Side-chain swaps in a minibinder for a DUF2960 domain-containing protein

The target is a DUF2960 domain-containing protein.

Target sequence: MARTILYTYKEEEKELTFSYQEYHSIQEAVAAAEGIDITAYLKMEQQIEAVTRDKKAVRDYRDNHFRKLGFGRITLAQKENRGVGKK

Starting binder: QNHGKKSAKEEKEGLKRLERFFKQLLRESGSKKARKEIISFYQDAVQIVMDRIRERMAEEAAENQ

Predicted starting complex, target first:
């Protein structure tokens, strides 16, 4: 069954149906949907993980990069909501 | 000496490996657009790594007072 991503790109809210057979992450899926080639970026991300062995550093790098690309929130629909509200 | 522990020496060596990888990507790039993107990715990567190093150093200083 297909999965649904909810995301914001350049302040426009969007939905994307994708499959984990095609993509390893929701970030890869939304980048492809917007026609953004992130191949070189992913190679650098992998080096950061190898150098730091720090998942927080990798997440911070990824969040910063996707924000610069114009993405806001990127989430899977139908997963539990962790926050008590959306601020 | 501590292969499983992070140290200032290991962090500096890690930054050098990151720089080496960046130079390799630049040599392999075939367009101005690709080179500009690779430079930006590297600058951001260095900033992230440096921020983590500074955070760790601050934590160690607080623990050793």
């Amino acid at each position: 069954m297909a999965r649904t991503i909810l995301y914001t790109y350049k302040e426009e809210e969007k939905e994307l149906t994708f499959s984990y057979q095609e993509y390893h992450s929701i970030q890869e899926a939304v980048a492809a949907a917007e026609g953004i080639d992130i191949t070189a970026y992913l190679k650098m991300e992998q080096q950061i993980e190898a150098v730091t062995r720090d998942k927080k550093a990798v997440r911070d790098y990824r969040d910063n990069h996707f924000r610069k690309l114009g993405f806001g929130r990127i989430t899977l629909a139908q997963k539990e909501n962790r926050g008590v509200g959306k601020k | 000496q501590n292969h499983g522990k992070k140290s200032a020496k290991e962090e500096k060596e890690g930054l050098k490996r990151l720089e080496r990888f960046f130079k390799q990507l630049l040599r392999e790039s075939g367009s101005k657009k690709a080179r500009k993107e690779i430079i930006s990715f590297y600058q951001d990567a260095v900033q992230i790594v440096m921020d983590r190093i500074r955070e760790r150093m601050a934590e160690e200083a607080a623990e050793n007072q």

All structures and outcomes here are computed predictions of the interface, with no experiment behind them.

1. What happens when the first round swaps arginine 52 to isoleucine in the binder's second helix? The result is a poorer predicted binder, so the starting design remains the incumbent, the best so far. Arg52 forms a salt bridge with target Asp54. Isoleucine rests against target Thr52, Asp54 and Ala57 but has no charge to offer. The lost pairing probably outweighs both this packing and a new hydrogen bond from binder Asp44 to target Asn64.

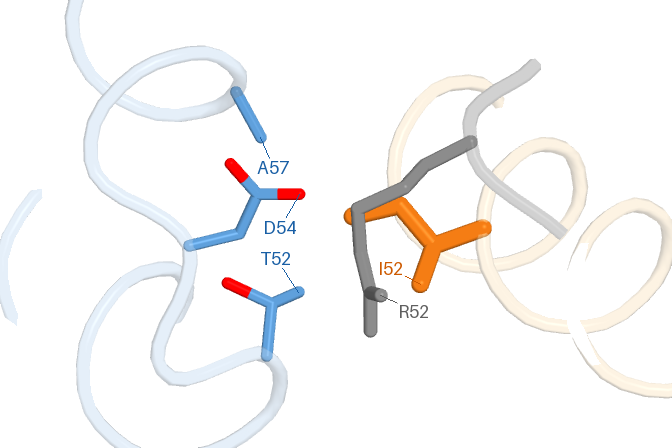
Arginine 52 to isoleucine beside target Thr52, Asp54 and Ala57, with the old side chain gray, the new one orange and target residues blue. These views use one predicted model apiece and draw its polar contacts as dashes; the text follows the consensus of the predictions, so the two can differ.

2. How does the binder fare with isoleucine 38 to lysine, earlier in the same helix? It becomes a far poorer predicted binder, and the swap is dropped. Ile38 only grazes target Ala40, and the lysine variant cannot be placed reliably on the target, so the contacts do not explain the loss. A charge here might disturb the binder's own hydrophobic packing.

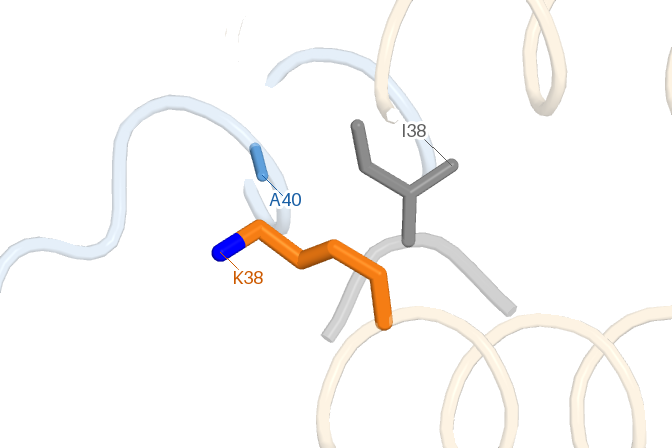
Isoleucine 38 to lysine, near target Ala40.

3. What comes of pairing phenylalanine 21 to asparagine, in the binder's first helix, with phenylalanine 41 to tryptophan, in its second? Predicted binding is about the same, and the incumbent stays. Phe21 lies against target Lys43, Met44 and Gln47, whereas asparagine hardly reaches that surface. Trp41 keeps the old ring's contacts with target Ala40, Tyr41, Met44 and His65, along with the backbone hydrogen bond to target Tyr61. New contacts from binder Glu11, Leu18 and Leu25 may offset what position 21 gives up.

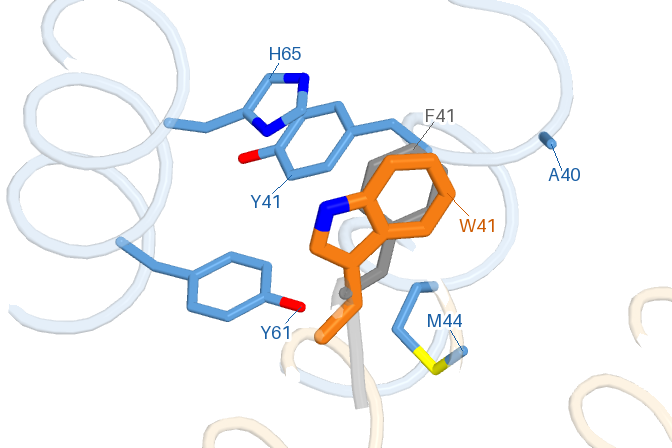
Phenylalanine 41 to tryptophan, among target Ala40, Tyr41, Met44, Tyr61 and His65.

4. And if phenylalanine 21 to asparagine comes with lysine 6 to threonine, in the binder's opening loop? This pair makes a poorer predicted binder and is set aside. Asn21 hydrogen-bonds to target Gln47 but gives up the ring's packing against Lys43 and Met44. Thr6 loses lysine's faint contact with target Thr52 and Arg53. The missing aromatic surface is a plausible cause, though neither swap is tested alone.

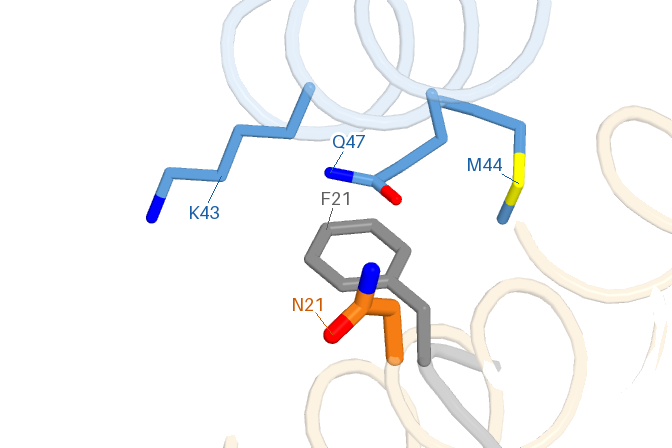
Phenylalanine 21 to asparagine, facing target Lys43, Met44 and Gln47.

5. What does leucine 25 to tyrosine do in the binder's first helix? It yields a poorer predicted binder, leaving the incumbent in place. Leu25 just brushes target Lys43 and Met44, while tyrosine settles against Ala40 and Lys43 and hydrogen-bonds to the Ala40 backbone. These added contacts do not account for the decline. Perhaps a large, rigid ring is awkward to accommodate here.

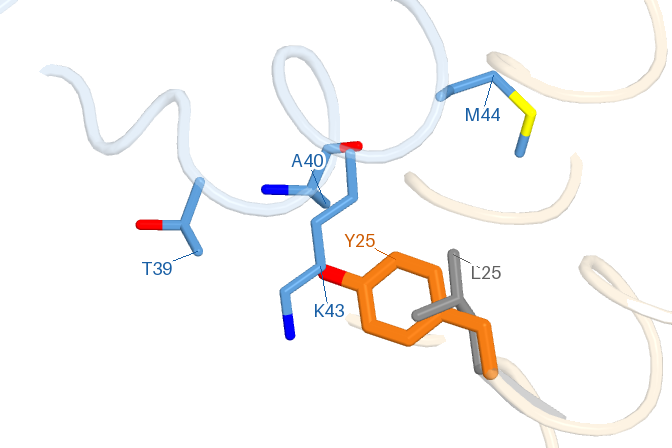
Leucine 25 to tyrosine, beside target Thr39, Ala40, Lys43 and Met44.

6. Where does arginine 52 to alanine leave the binder? It is a far poorer predicted binder, with no dependable bound arrangement, and arginine stays. Alanine has neither the charge to pair with target Asp54 nor much surface to lay against it. Since isoleucine costs less in round 1, both size and charge seem to matter at this position.

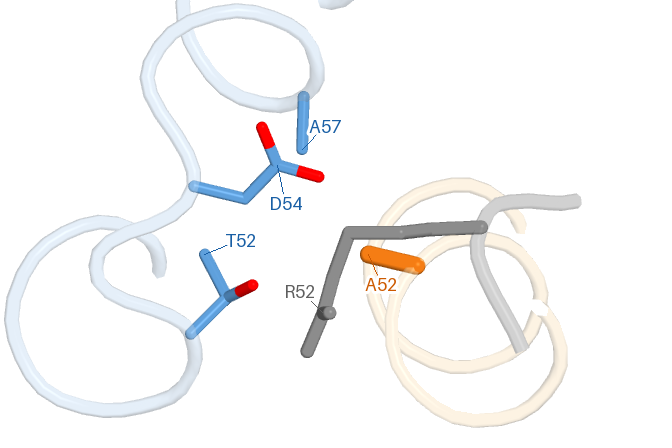
Arginine 52 to alanine, near target Thr52, Asp54 and Ala57.

7. What follows from leucine 25 to methionine together with isoleucine 48 to valine, one in each binder helix? A better predicted binder emerges and becomes the incumbent. Met25 lies against target Ala40, where leucine only skimmed Lys43 and Met44. Val48 keeps target Ala57 and Tyr61 but no longer meets Asp60. Flexible methionine may fit more easily than leucine or tyrosine, and valine may spare a charged group a greasy neighbor, but the credit cannot be divided.

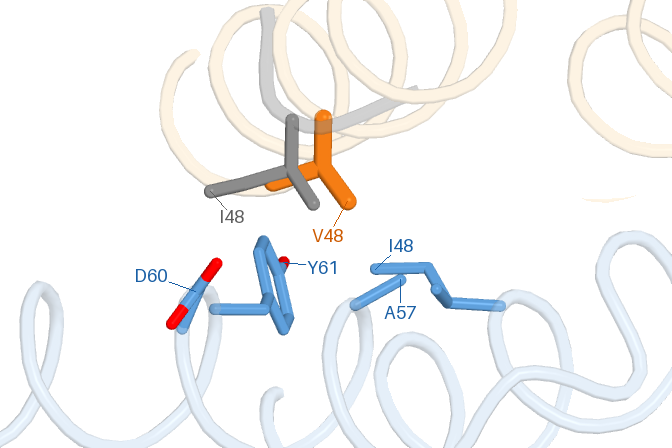
Binder isoleucine 48 to valine, with the target's Ile48, Ala57, Asp60 and Tyr61.

8. What is the effect of glutamine 1 to asparagine, at the tip of the binder's opening loop? The variant is a comparable predicted binder and is not kept. Neither residue makes lasting contact with the target, and the swap only shortens a polar side chain while preserving its amide.

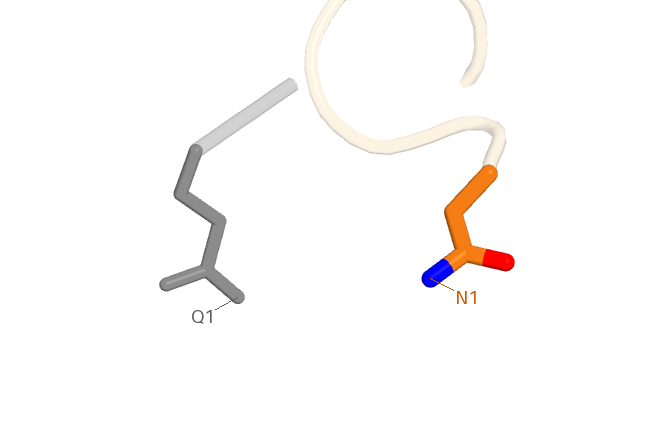
Glutamine 1 to asparagine, with the old binder laid onto the new pose and no target residue close enough to draw.

9. What if glutamine 1 to asparagine is joined by phenylalanine 41 to leucine? This is a far better predicted binder, and both swaps enter the incumbent. Binder Asn1 still stays clear of the target and is neutral alone in round 8, which points to Leu41. Leucine retains target Ala40, Tyr41 and Met44 and the backbone hydrogen bond to Tyr61, while letting go of His65. A smaller, branched side chain apparently fits this largely hydrophobic patch more comfortably than a ring.

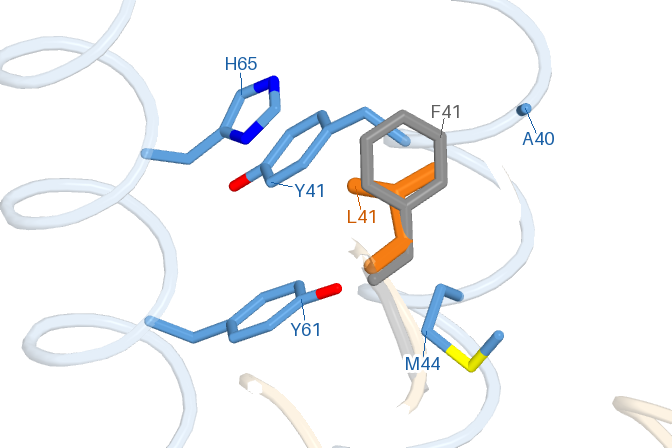
Phenylalanine 41 to leucine, among target Ala40, Tyr41, Met44, Tyr61 and His65.

10. How does valine 49 to serine play out in the binder's second helix? Predicted binding hardly moves, so valine stays. Both side chains only skim target Thr52, which may be why a hydroxyl serves about as well as a hydrocarbon. Binder Lys6 gains a hydrogen bond to the backbone of target Val51, with no evident net benefit.

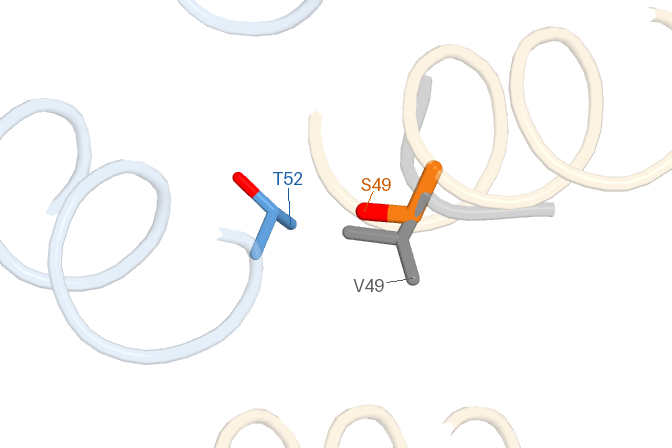
Valine 49 to serine, beside target Thr52.

11. What about glutamate 10 to aspartate, in the binder's first helix? It gives a similar predicted binder, and the incumbent holds. The swap keeps the negative charge on a shorter side chain, and neither version engages the target consistently. Binder Arg52 loses a contact with target Ala57, seemingly at little cost.

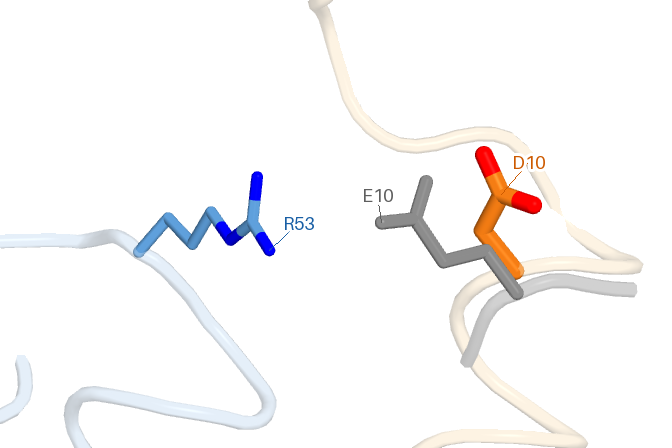
Glutamate 10 to aspartate, shown with target Arg53.

12. How does the binder's second helix take alanine 45 to leucine plus arginine 52 to phenylalanine? The round produces a poorer predicted binder, and neither swap survives. Leu45 meets the same target residues as alanine: Met44, Ile48 and Tyr61. Phe52 still touches target Asp54 but forfeits the salt bridge and the contacts with Lys56 and Ala57, although it also removes a positive charge from beside Lys56. Lost charge pairing, crowding at position 45, or both could be responsible.

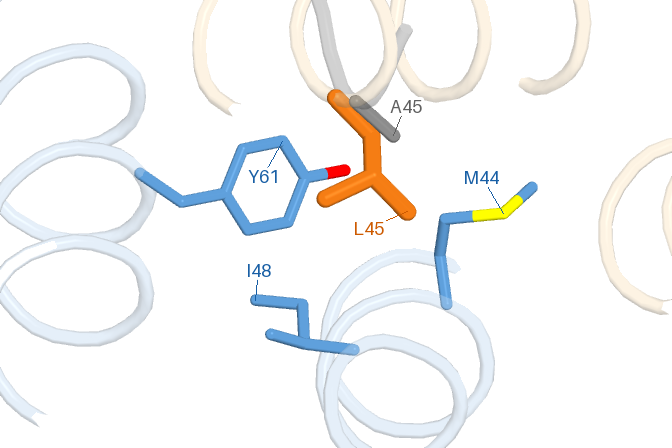
Alanine 45 to leucine, against target Met44, Ile48 and Tyr61.

13. What does glutamate 11 to leucine do in the binder's first helix? It makes a better predicted binder, which takes over as incumbent. Glu11 has no persistent partner on the target, whereas leucine leans on Thr52. Binder Lys6 also settles against that threonine, and binder Val49 against target Val51. A nonpolar side chain probably suits the methyl groups of this stretch better than a carboxylate does.

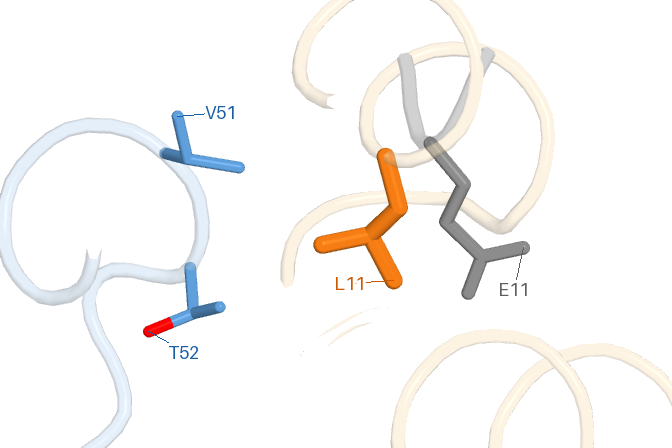
Glutamate 11 to leucine, beside target Val51 and Thr52.

14. Staying in that helix, what comes of leucine 11 to isoleucine with leucine 15 to asparagine? The two designs are about level as predicted binders, so both leucines remain. Ile11 preserves the contact with target Thr52, while Asn15 loses a slight touch on Val51. Elsewhere, binder Lys6 gains hydrogen bonds to the backbone of target Ala50 and Val51 but nears the like charge of Arg53, and binder Leu41 parts from target Met44. These changes may cancel.

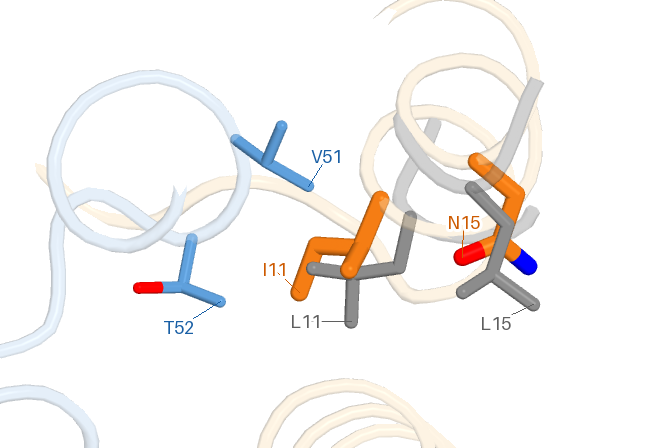
Leucine 11 to isoleucine and leucine 15 to asparagine, near target Val51 and Thr52.

15. Where do methionine 25 to valine and leucine 41 to tryptophan take the binder? They leave it a poorer predicted binder and are discarded. The shorter Val25 loses methionine's contact with target Ala40. Trp41 keeps target Ala40, Tyr41 and the backbone hydrogen bond to Tyr61, but trades Met44 for His65. This fits the preference for leucine over a ring seen in round 9, though lost reach at position 25 may also contribute.

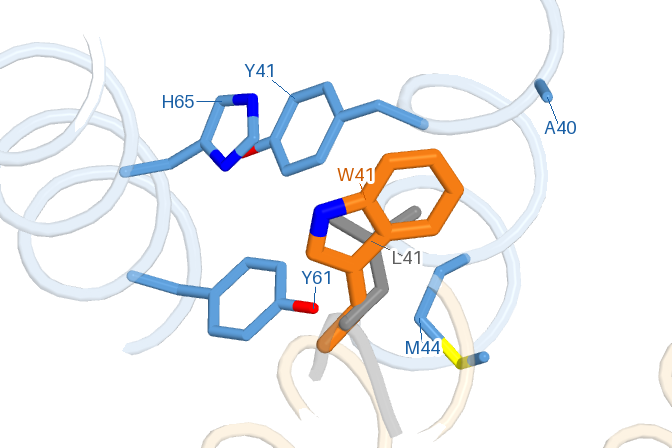
Leucine 41 to tryptophan, among target Ala40, Tyr41, Met44, Tyr61 and His65.

16. What happens with lysine 6 to proline in the binder's opening loop? Predicted binding is essentially unchanged, and lysine is retained. Proline lies against target Thr52 and Arg53, as lysine does. Binder Arg52 loses its salt bridge to target Asp54, while binder Leu11 and Leu41 pick up target Val51 and His65, respectively. The extra packing may compensate, suggesting that the bridge is not indispensable in every setting.

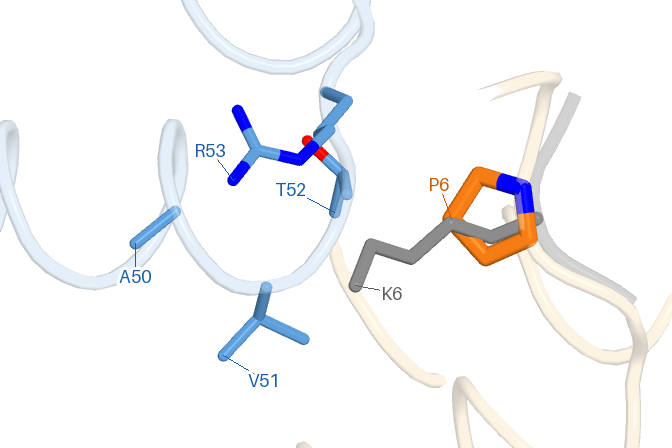
Lysine 6 to proline, alongside target Ala50, Val51, Thr52 and Arg53.

The best design overall is the incumbent from round 13, a far better predicted binder than the start. It carries glutamine 1 to asparagine, glutamate 11 to leucine, leucine 25 to methionine, phenylalanine 41 to leucine and isoleucine 48 to valine, and its interface is modelled with confidence.

Final binder: NNHGKKSAKELKEGLKRLERFFKQMLRESGSKKARKEIISLYQDAVQVVMDRIRERMAEEAAENQ

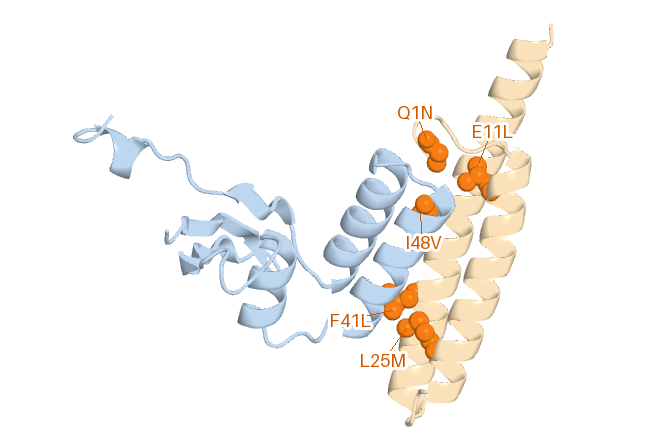
The whole final complex, with the target pale blue, the binder pale orange and side chains that differ from the start as orange spheres.

For this target, the predictions favor compact nonpolar side chains along the binder's second helix. The clearest preference is for Leu41, which meets target Ala40, Tyr41 and Met44 and makes a backbone hydrogen bond to Tyr61. Binder Ala45 and Val48 extend that surface across target Met44, Ile48, Ala57 and Tyr61. Complementary charges flank it, with binder Arg52 paired to target Asp54 and binder Asp44, which is never varied, to target Lys68.

On the binder's first helix, the favored pattern is a branched hydrophobic residue at position 11 for target Thr52, phenylalanine at 21 for target Lys43, Met44 and Gln47, and methionine at 25 for target Ala40. The evidence for Phe21 and Met25 comes from paired swaps and is less certain. Binder positions 1, 6, 10 and 49 tolerate the single swaps tried there.

The predictions argue against lysine at binder position 38, tyrosine at 25, an aromatic ring in place of Leu41, and a nonpolar replacement for Arg52, especially a small one. Extra contacts alone do not make a better predicted binder, and a side chain that fits appears to matter more than one that touches more of the target.